# Side-chain replacements in a minibinder for a DjlA domain-containing protein

The target was a co-chaperone DjlA N-terminal domain-containing protein from Hyphomicrobiales.

Target sequence: MFDQLRRLLSDFTGEGEHDAFAVDDWRVAAAAMLVSLIGADGVATEREKTVLHDVLKARFSLDEAETADLMEAARRREADSIDLYGFTSVLKRSLDAEGRAGVVEMMWEIVFADGAAHELEDSIVWRAADLLGVSDRERVELKRRIAARVRPAGVEQV

Starting binder sequence: SSSSEEELAADVAELEEIARRQARRNGPEDLELFEFIAAAAKELAGGNPQELMKIYIAAFIVLLVRQVRRARQ

In silico complex, binder last:
């Protein structure tokens, strides 16, 4: 079972996707907040979507293609945030503290499957651990323990 | 069945839906991968909701990592 998951991660080549804006881009965060606001009562109207599009285009000096990419990145970020919150909410009511720490451990196992954690992966694990109520000390301890397993020659190295 | 069993089954179904939504956002390859894993998990777990929960937790985490790695370039 775990070997199948490791194989799936090993098959990940890191092929590029069409993403004009980085996940941590502050413009994506600002746009995601605005998307959330116009959809707060359910479905944003076509007028609201047009106004948001025009505001983002003007404020960030974007062409049409860049504005469309920003809007898509913002929608994706909002959806990901909702699903991460939903995921951790289920786990908080279904698992005790040891179980929730075990989920954070599993996150590090999957992230380190190819030998290294990158800044974006680190950020996602940290956010999930915060939502699950796993202490900062335990998060660091789990990360170091799992990283050491992937690098067997570095057992005592800092 | 007990309400505890019904609550666990509901939690498992919710995790499955969350993972499927993530897979769909990732793209058709990840959706196909998730549906294969979900079908295999249901057969292998033999209806054990705790085992299904573990599998859907891992599946969601794998899908998140795959999304991040595509953005990493």
């Amino acid at each position: 079972m775990f070997d199948q998951l490791r194989r799936l991660l090993s098959d990940f080549t890191g092929e590029g996707e069409h993403d004009a804006f980085a996940v941590d881009d502050w413009r994506v965060a600002a746009a995601a907040m605005l998307v959330s606001l116009i959809g707060a009562d359910g479905v944003a109207t076509e007028r609201e979507k047009t106004v948001l599009h025009d505001v983002l285009k003007a404020r960030f000096s974007l062409d049409e293609a860049e504005t469309a990419d920003l809007m898509e990145a913002a929608r994706r970020r909002e959806a990901d945030s909702i699903d991460l919150y939903g995921f951790t909410s289920v786990l908080k009511r279904s698992l005790d503290a040891e179980g929730r720490a075990g989920v954070v451990e599993m996150m590090w196992e999957i992230v380190f499957a190819d030998g290294a954690a990158h800044e974006l992966e680190d950020s996602i694990v940290w956010r999930a651990a915060d939502l699950l109520g796993v202490s900062d000390r335990e998060r660091v301890e789990l990360k170091r323990r799992i990283a050491a397993r992937v690098r067997p020659a570095g057992v005592e190295q800092v | 069945s007990s309400s505890s069993e019904e609550e666990l089954a509901a939690d498992v179904a919710e995790l499955e839906e969350i993972a499927r939504r993530q897979a769909r956002r990732n793209g058709p390859e990840d959706l196909e991968l998730f549906e294969f894993i979900a079908a295999a998990a249901k057969e292998l777990a033999g209806g054990n909701p705790q085992e299904l929960m573990k599998i859907y937790i891992a599946a969601f985490i794998v899908l998140l990592v795959r999304q991040v790695r595509r953005a990493r370039q």

No affinities were measured; all structures and binding outcomes below are computed predictions.

1. The replacement I57R, in helix 3 of the binder, ranked far worse than the parent (the best design so far, here the starting one). I57 had nestled among target F87, L91, V103 and M106, and with arginine there, no reliable complex was predicted. This nonpolar patch probably could not accommodate a long, charged side chain that needs water or a polar partner.

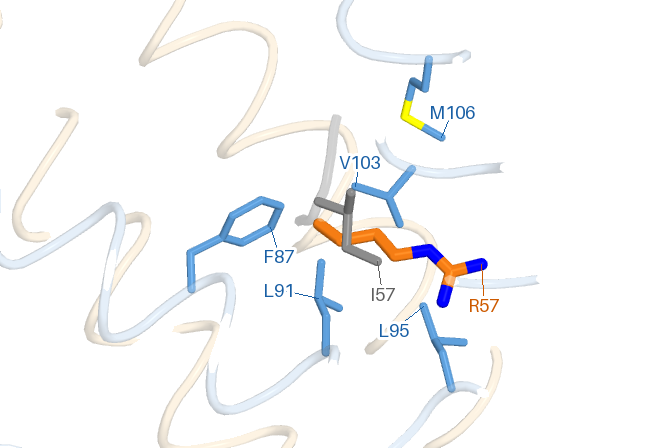
I57R near target F87, L91, V103 and M106, with the old side chain in gray, the new one in orange and target residues in blue. These views use one predicted model apiece and draw its polar contacts as dashes; the discussion ignores those that don't recur across predictions.

2. E14F, in helix 1, ranked far worse than the parent. Binder E14 had rested against target V90 and formed a salt bridge with target R93, whereas the candidate could not be placed on the target with confidence. Phenylalanine cannot form that bridge, and its rigid ring may also have been too bulky for the site.

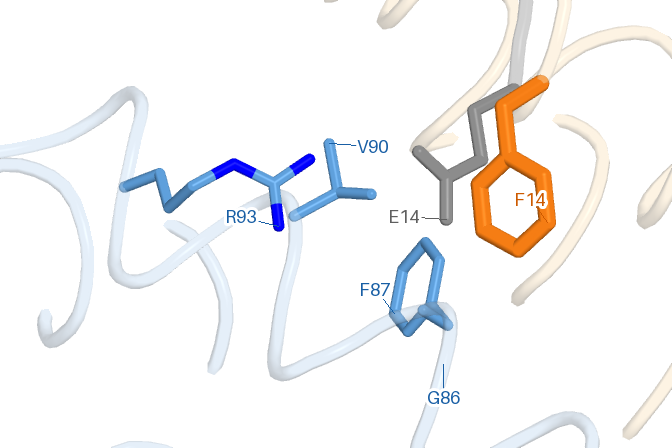
E14F with target G86, F87, V90 and R93.

3. The candidate combining R25E in helix 1 with M53V in helix 3 ranked far worse. Binder R25 had touched target A79 and paired with the acidic D80 and D83, while binder M53 had lain against target S94. No dependable binding mode emerged. Repulsion between glutamate and the target's aspartates was a plausible cause, although the shorter side chain at position 53 may have contributed.

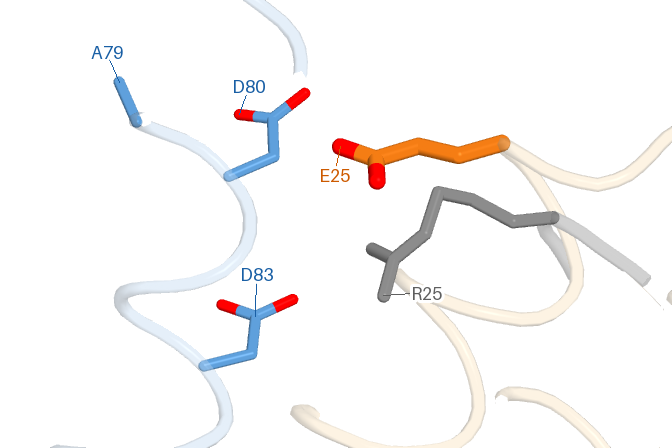
R25E with target A79, D80 and D83.

4. F60A and A71M, both in helix 3, together ranked worse. Binder F60 had contacted target L84 and F87, and alanine kept only F87. Binder A71 had grazed target V23, whereas methionine reached target A29 and M33. The binder repositioned: its Q22 gained hydrogen bonds to the backbone of target S81 and D83, but its D11 and L15 lost target V90. Removing the ring, adding bulk at position 71, or both may have unsettled the fit.

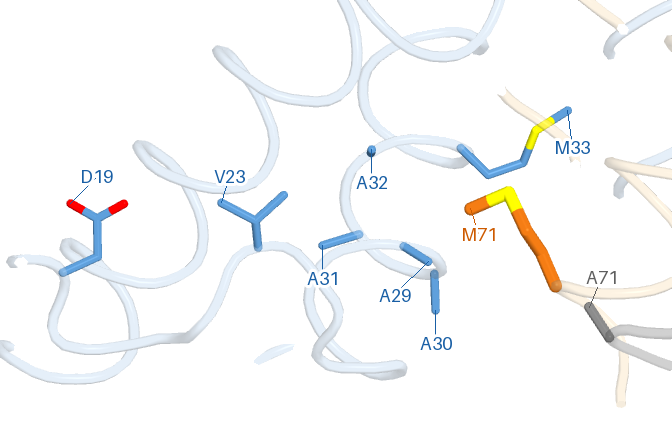
A71M with target V23, A29 and M33 among the surrounding residues.

5. With L15I in helix 1 and A39R in helix 2, the candidate ranked better and became the parent. Isoleucine retained the leucine's contacts with target F87 and V90, and binder position 39 had no lasting target contact before or after. Binder A71 settled against target V23, while binder D11 and M53 lost target S94. Isoleucine's different branching may have suited the nonpolar surface, but neither replacement was tested alone.

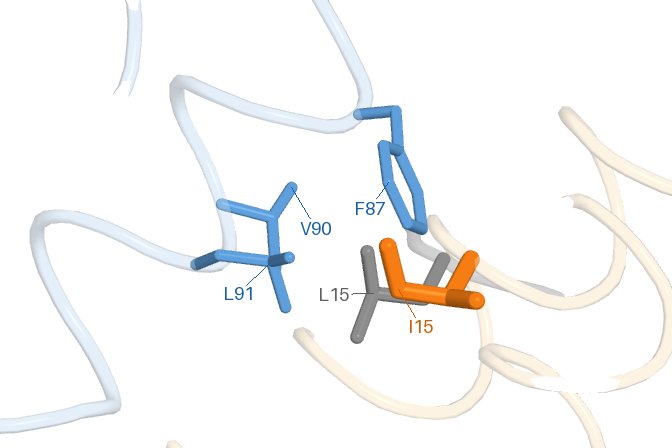
L15I with target F87, V90 and L91.

6. I55L and R66W, both in helix 3, ranked far worse as a pair. Binder I55 had contacted target L5, and binder R66 had brushed target F12, T13 and G14; neither new residue engaged the target consistently. Binder A71 also lost target V23, although binder D11 regained its hydrogen bond to target S94. These modest contact changes did not readily explain so large a decline.

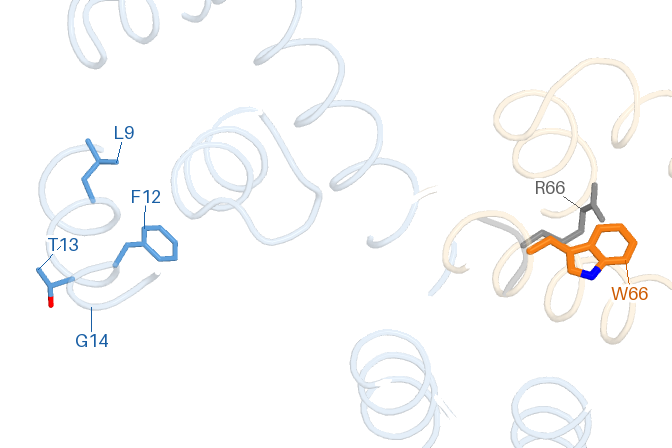
R66W with target L9, F12, T13 and G14.

7. A candidate carrying R25H and R66N also ranked far worse. Histidine at binder position 25 touched target D80, but the salt bridges to D80 and D83 and the contact with A79 were gone. N66 made no persistent target contact, the binder moved, and its A71 left target V23. Shorter than arginine and mostly uncharged, histidine was probably a poor partner for the aspartates, though R66N may have shared responsibility.

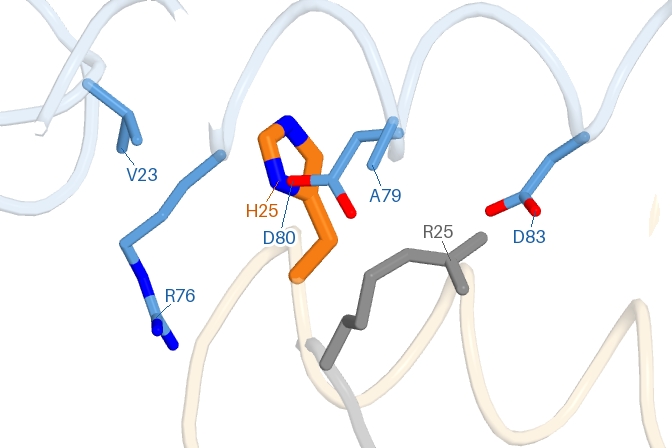
R25H with target R76, A79, D80 and D83 among the nearby residues.

8. Making F60L and R72Q together in helix 3 gave a far worse ranking, and the placement of the binder became uncertain. Binder F60 had lain against target L84 and F87, and binder R72 had contacted target H118 and formed a salt bridge with E121. Leucine lacks the broad aromatic face and glutamine lacks the charge, so either loss could have mattered.

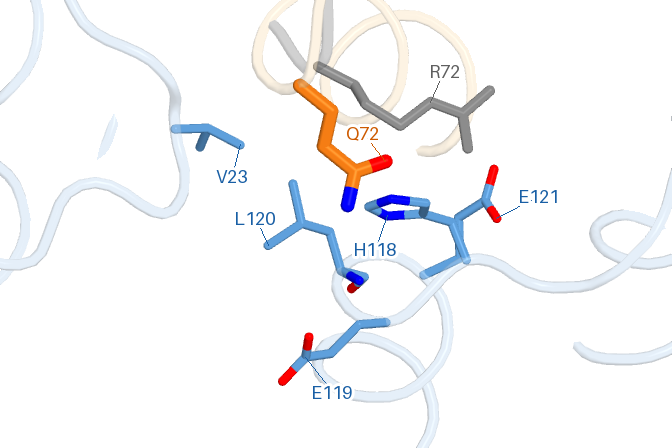
R72Q with target H118, L120 and E121, shown with the candidate laid onto the parent's pose.

9. F60Y ranked better and was carried forward. Tyrosine preserved the ring's contacts with target L84 and F87 and added a hydrogen bond to the backbone of L84. As the only replacement, it could be credited with the gain. The likely reason was that its hydroxyl found a polar partner without sacrificing nonpolar packing.

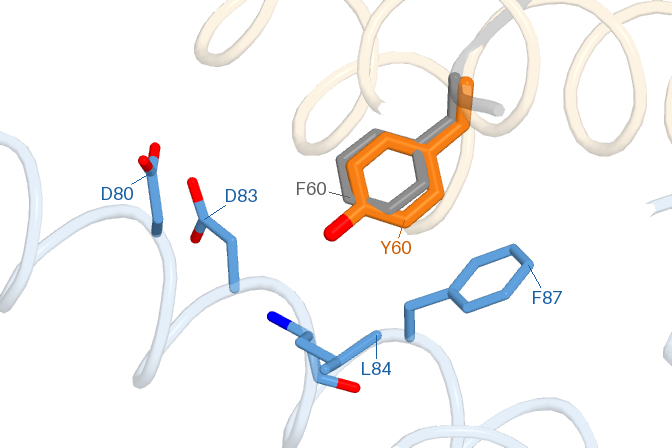
F60Y with target D80, D83, L84 and F87.

10. Q50E, in helix 3, left the ranking about the same, and the parent was retained. Neither glutamine nor glutamate made a stable contact with the target, so the added negative charge apparently had little to attract or repel there.

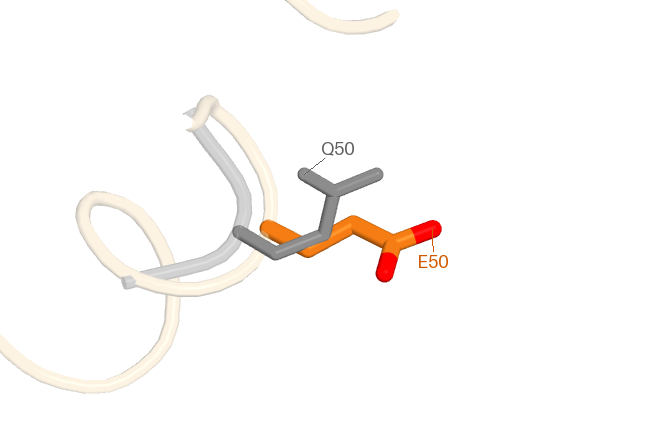
Q50E, with no target residue close enough to be drawn.

11. The pair A40E in helix 2 and V68A in helix 3 ranked better, giving a new parent. Binder position 40 stayed clear of the target, and A68 kept the valine's contacts with target L120 and E121. Binder L64 gained a contact with target I124, while binder R69 lost its packing against target E121 but kept the salt bridge. The smaller, helix-favoring alanine may have let helix 3 sit more comfortably, although its effect was not separated from that of A40E.

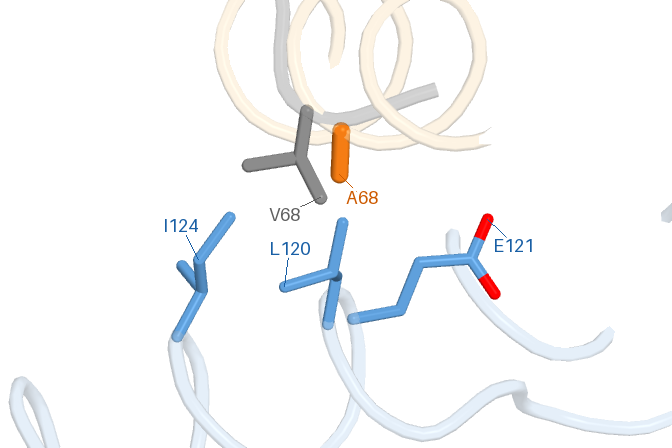
V68A with target L120, E121 and I124.

12. A58K, in helix 3, ranked level with the parent and was not kept. Alanine had only skimmed target M106 and I110, whereas lysine lay against M106. Its flexible chain could presumably follow the edge of this nonpolar patch with its charge in solvent, but the closer contact brought no evident benefit.

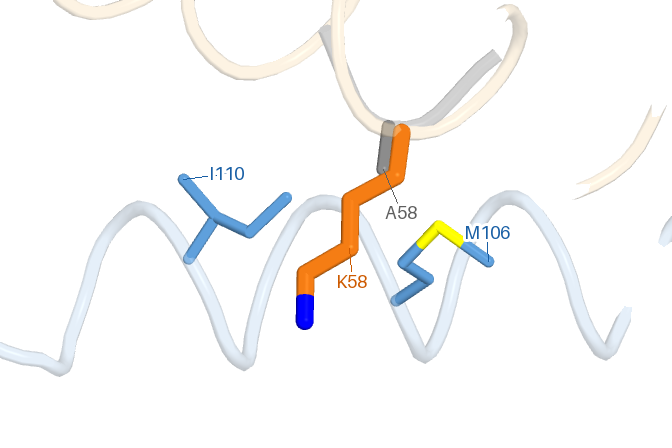
A58K with target M106 and I110.

13. The ranking was essentially unchanged by S3P, at the start of helix 1, and the parent stayed. Neither serine nor proline held a contact with the target. Proline disrupts the middle of a helix but is often tolerated in its first turn, which may explain the neutral result.

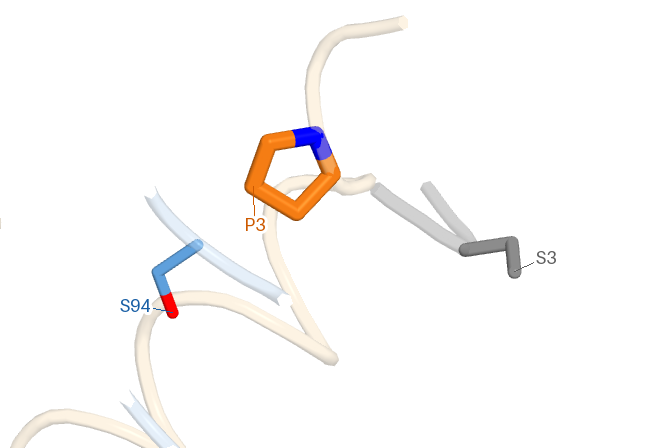
S3P with target S94, shown with the old binder laid onto the new pose.

14. Combining S3P with Q50E again gave about the same ranking, and neither was adopted. Both binder positions remained without regular target contacts, consistent with their neutral behavior when replaced separately.

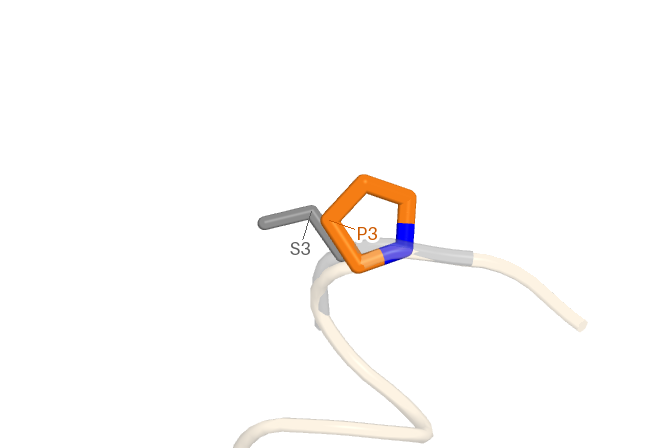
S3P with the old binder laid onto the new pose and no target residue near enough to be drawn.

15. R21A in helix 1, together with the reversion Y60F, ranked far worse. Alanine gave up binder R21's salt bridge with target D83. Phenylalanine kept target F87 but lost both the packing against L84 and the hydrogen bond to its backbone. The binder shifted, separating its I18 from target D83, its R25 from target A79 and its L64 from target I124. Losing polar anchors on both contacting helices probably loosened the fit, though their shares could not be resolved.

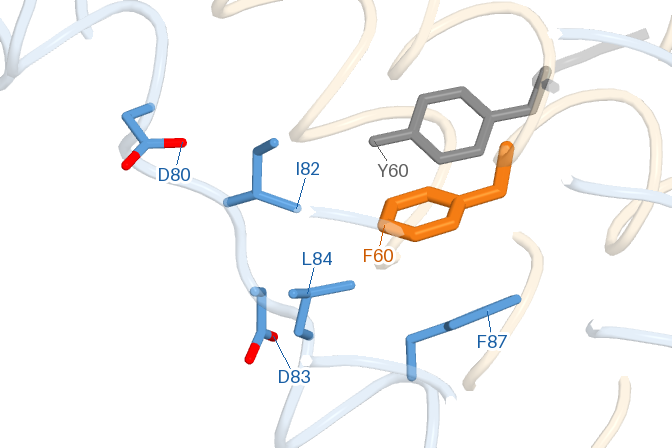
Y60F with target D80, D83, L84 and F87.

16. The candidate with R25H and V65A ranked far worse and yielded no trustworthy model of the complex. Binder R25 had contacted target A79 and formed salt bridges with D80 and D83, and binder V65, in helix 3, had rested on target I110. The result echoed the histidine in candidate 7, but trimming a nonpolar contact at position 65 could also have been costly.

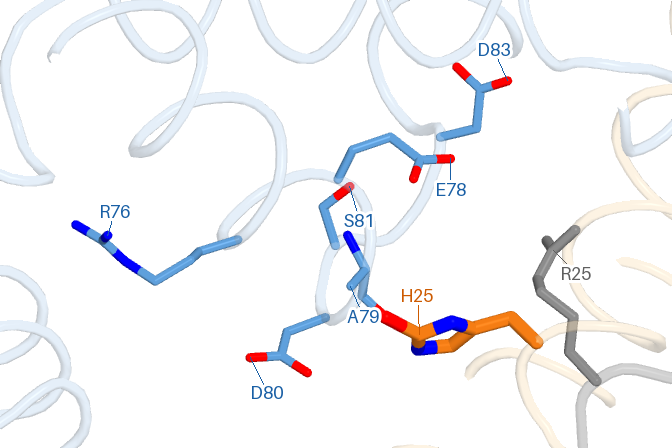
R25H with target A79, D80 and D83 among the neighboring residues.

17. Reverting two positions through Y60F and A68V ranked worse. Binder F60 still touched target L84 and F87 but lacked the backbone hydrogen bond, and binder V68 contacted target L120 and E121 as alanine had. Binder R69 regained packing against target E121, while binder R72 lost its salt bridge to that residue and binder Q67 lost a hydrogen bond to target D80. The decline agreed with the benefit of tyrosine in candidate 9, so it did not establish a separate benefit for A68.

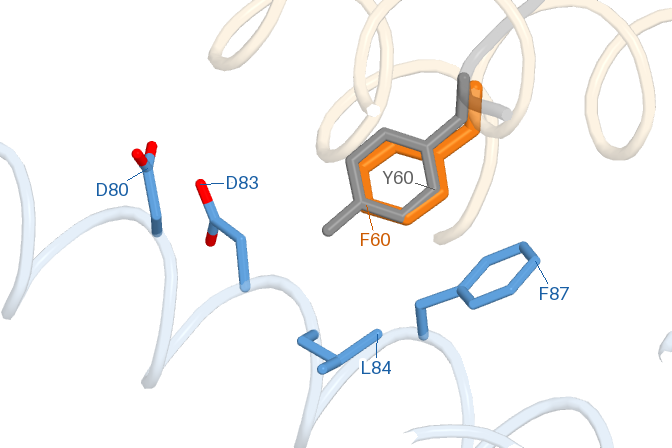
Y60F beside target D80, D83, L84 and F87.

18. I15L with R25M, both in helix 1, ranked far worse, and no convincing arrangement on the target was found. Binder I15 had contacted target F87 and V90, as leucine did in the starting design, which made that reversion the less likely cause. Methionine offers much of arginine's length but none of its charge, so the loss of salt bridges to target D80 and D83 was the more plausible explanation.

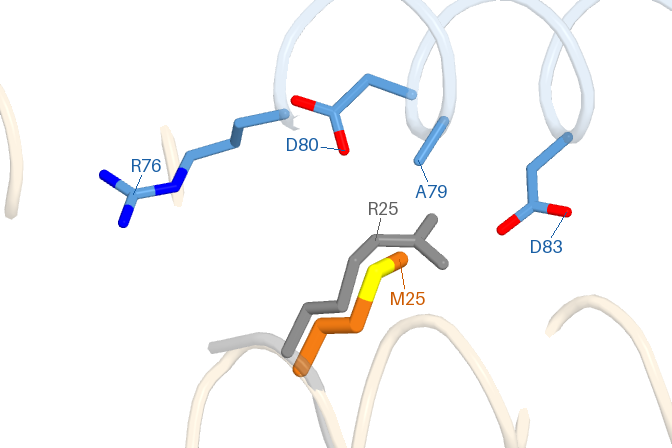
R25M with target R76, A79, D80 and D83.

Candidate 11 was the best design overall. It carried L15I, A39R, A40E, F60Y and V68A, ranked far better than the starting design and had a confidently predicted interface.

Final binder sequence: SSSSEEELAADVAEIEEIARRQARRNGPEDLELFEFIAREAKELAGGNPQELMKIYIAAYIVLLVRQARRARQ

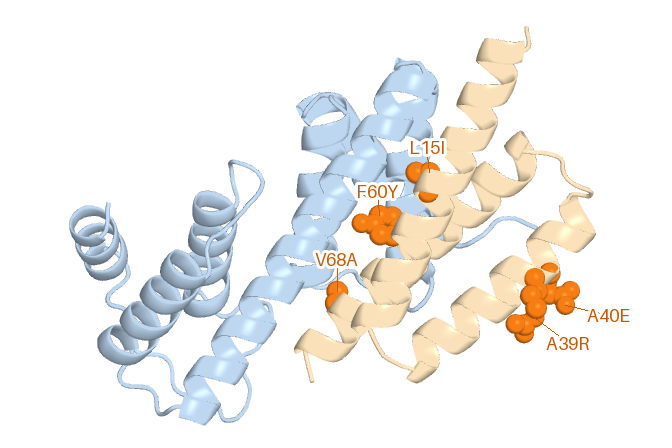
The final complex, with the target in pale blue, the binder in pale orange and side chains that differ from the start as orange spheres.

The predictions favored a nonpolar center bordered by complementary charges, presented by binder helices 1 and 3. At the center, binder I15 and I18 covered the target surface around F87 and V90, and binder I57 sat among target F87, L91, V103 and M106. Binder I61, V62 and V65 gathered around target I110, and binder L64 met target I124. Binder position 60 did best with tyrosine, which combined ring packing with a hydrogen bond to the backbone of target L84. Alanine at position 68 and isoleucine at position 15 accompanied gains, though neither was isolated.

At the borders, the favored designs placed acidic binder residues D11 and E14 against target R93. They set binder R21 and R25 against the target's acidic D80 and D83, and binder R69 and R72 against its acidic D114 and E121. Binder positions 3, 50 and 58 tolerated the replacements tried but offered no gain.

The predictions argued most directly against arginine at binder position 57 and phenylalanine in place of binder E14. Every candidate that replaced binder R25 ranked far worse, although each carried a second replacement. Paired replacements likewise cautioned against removing the ring at position 60, shrinking V65, or changing R21, R66 or R72.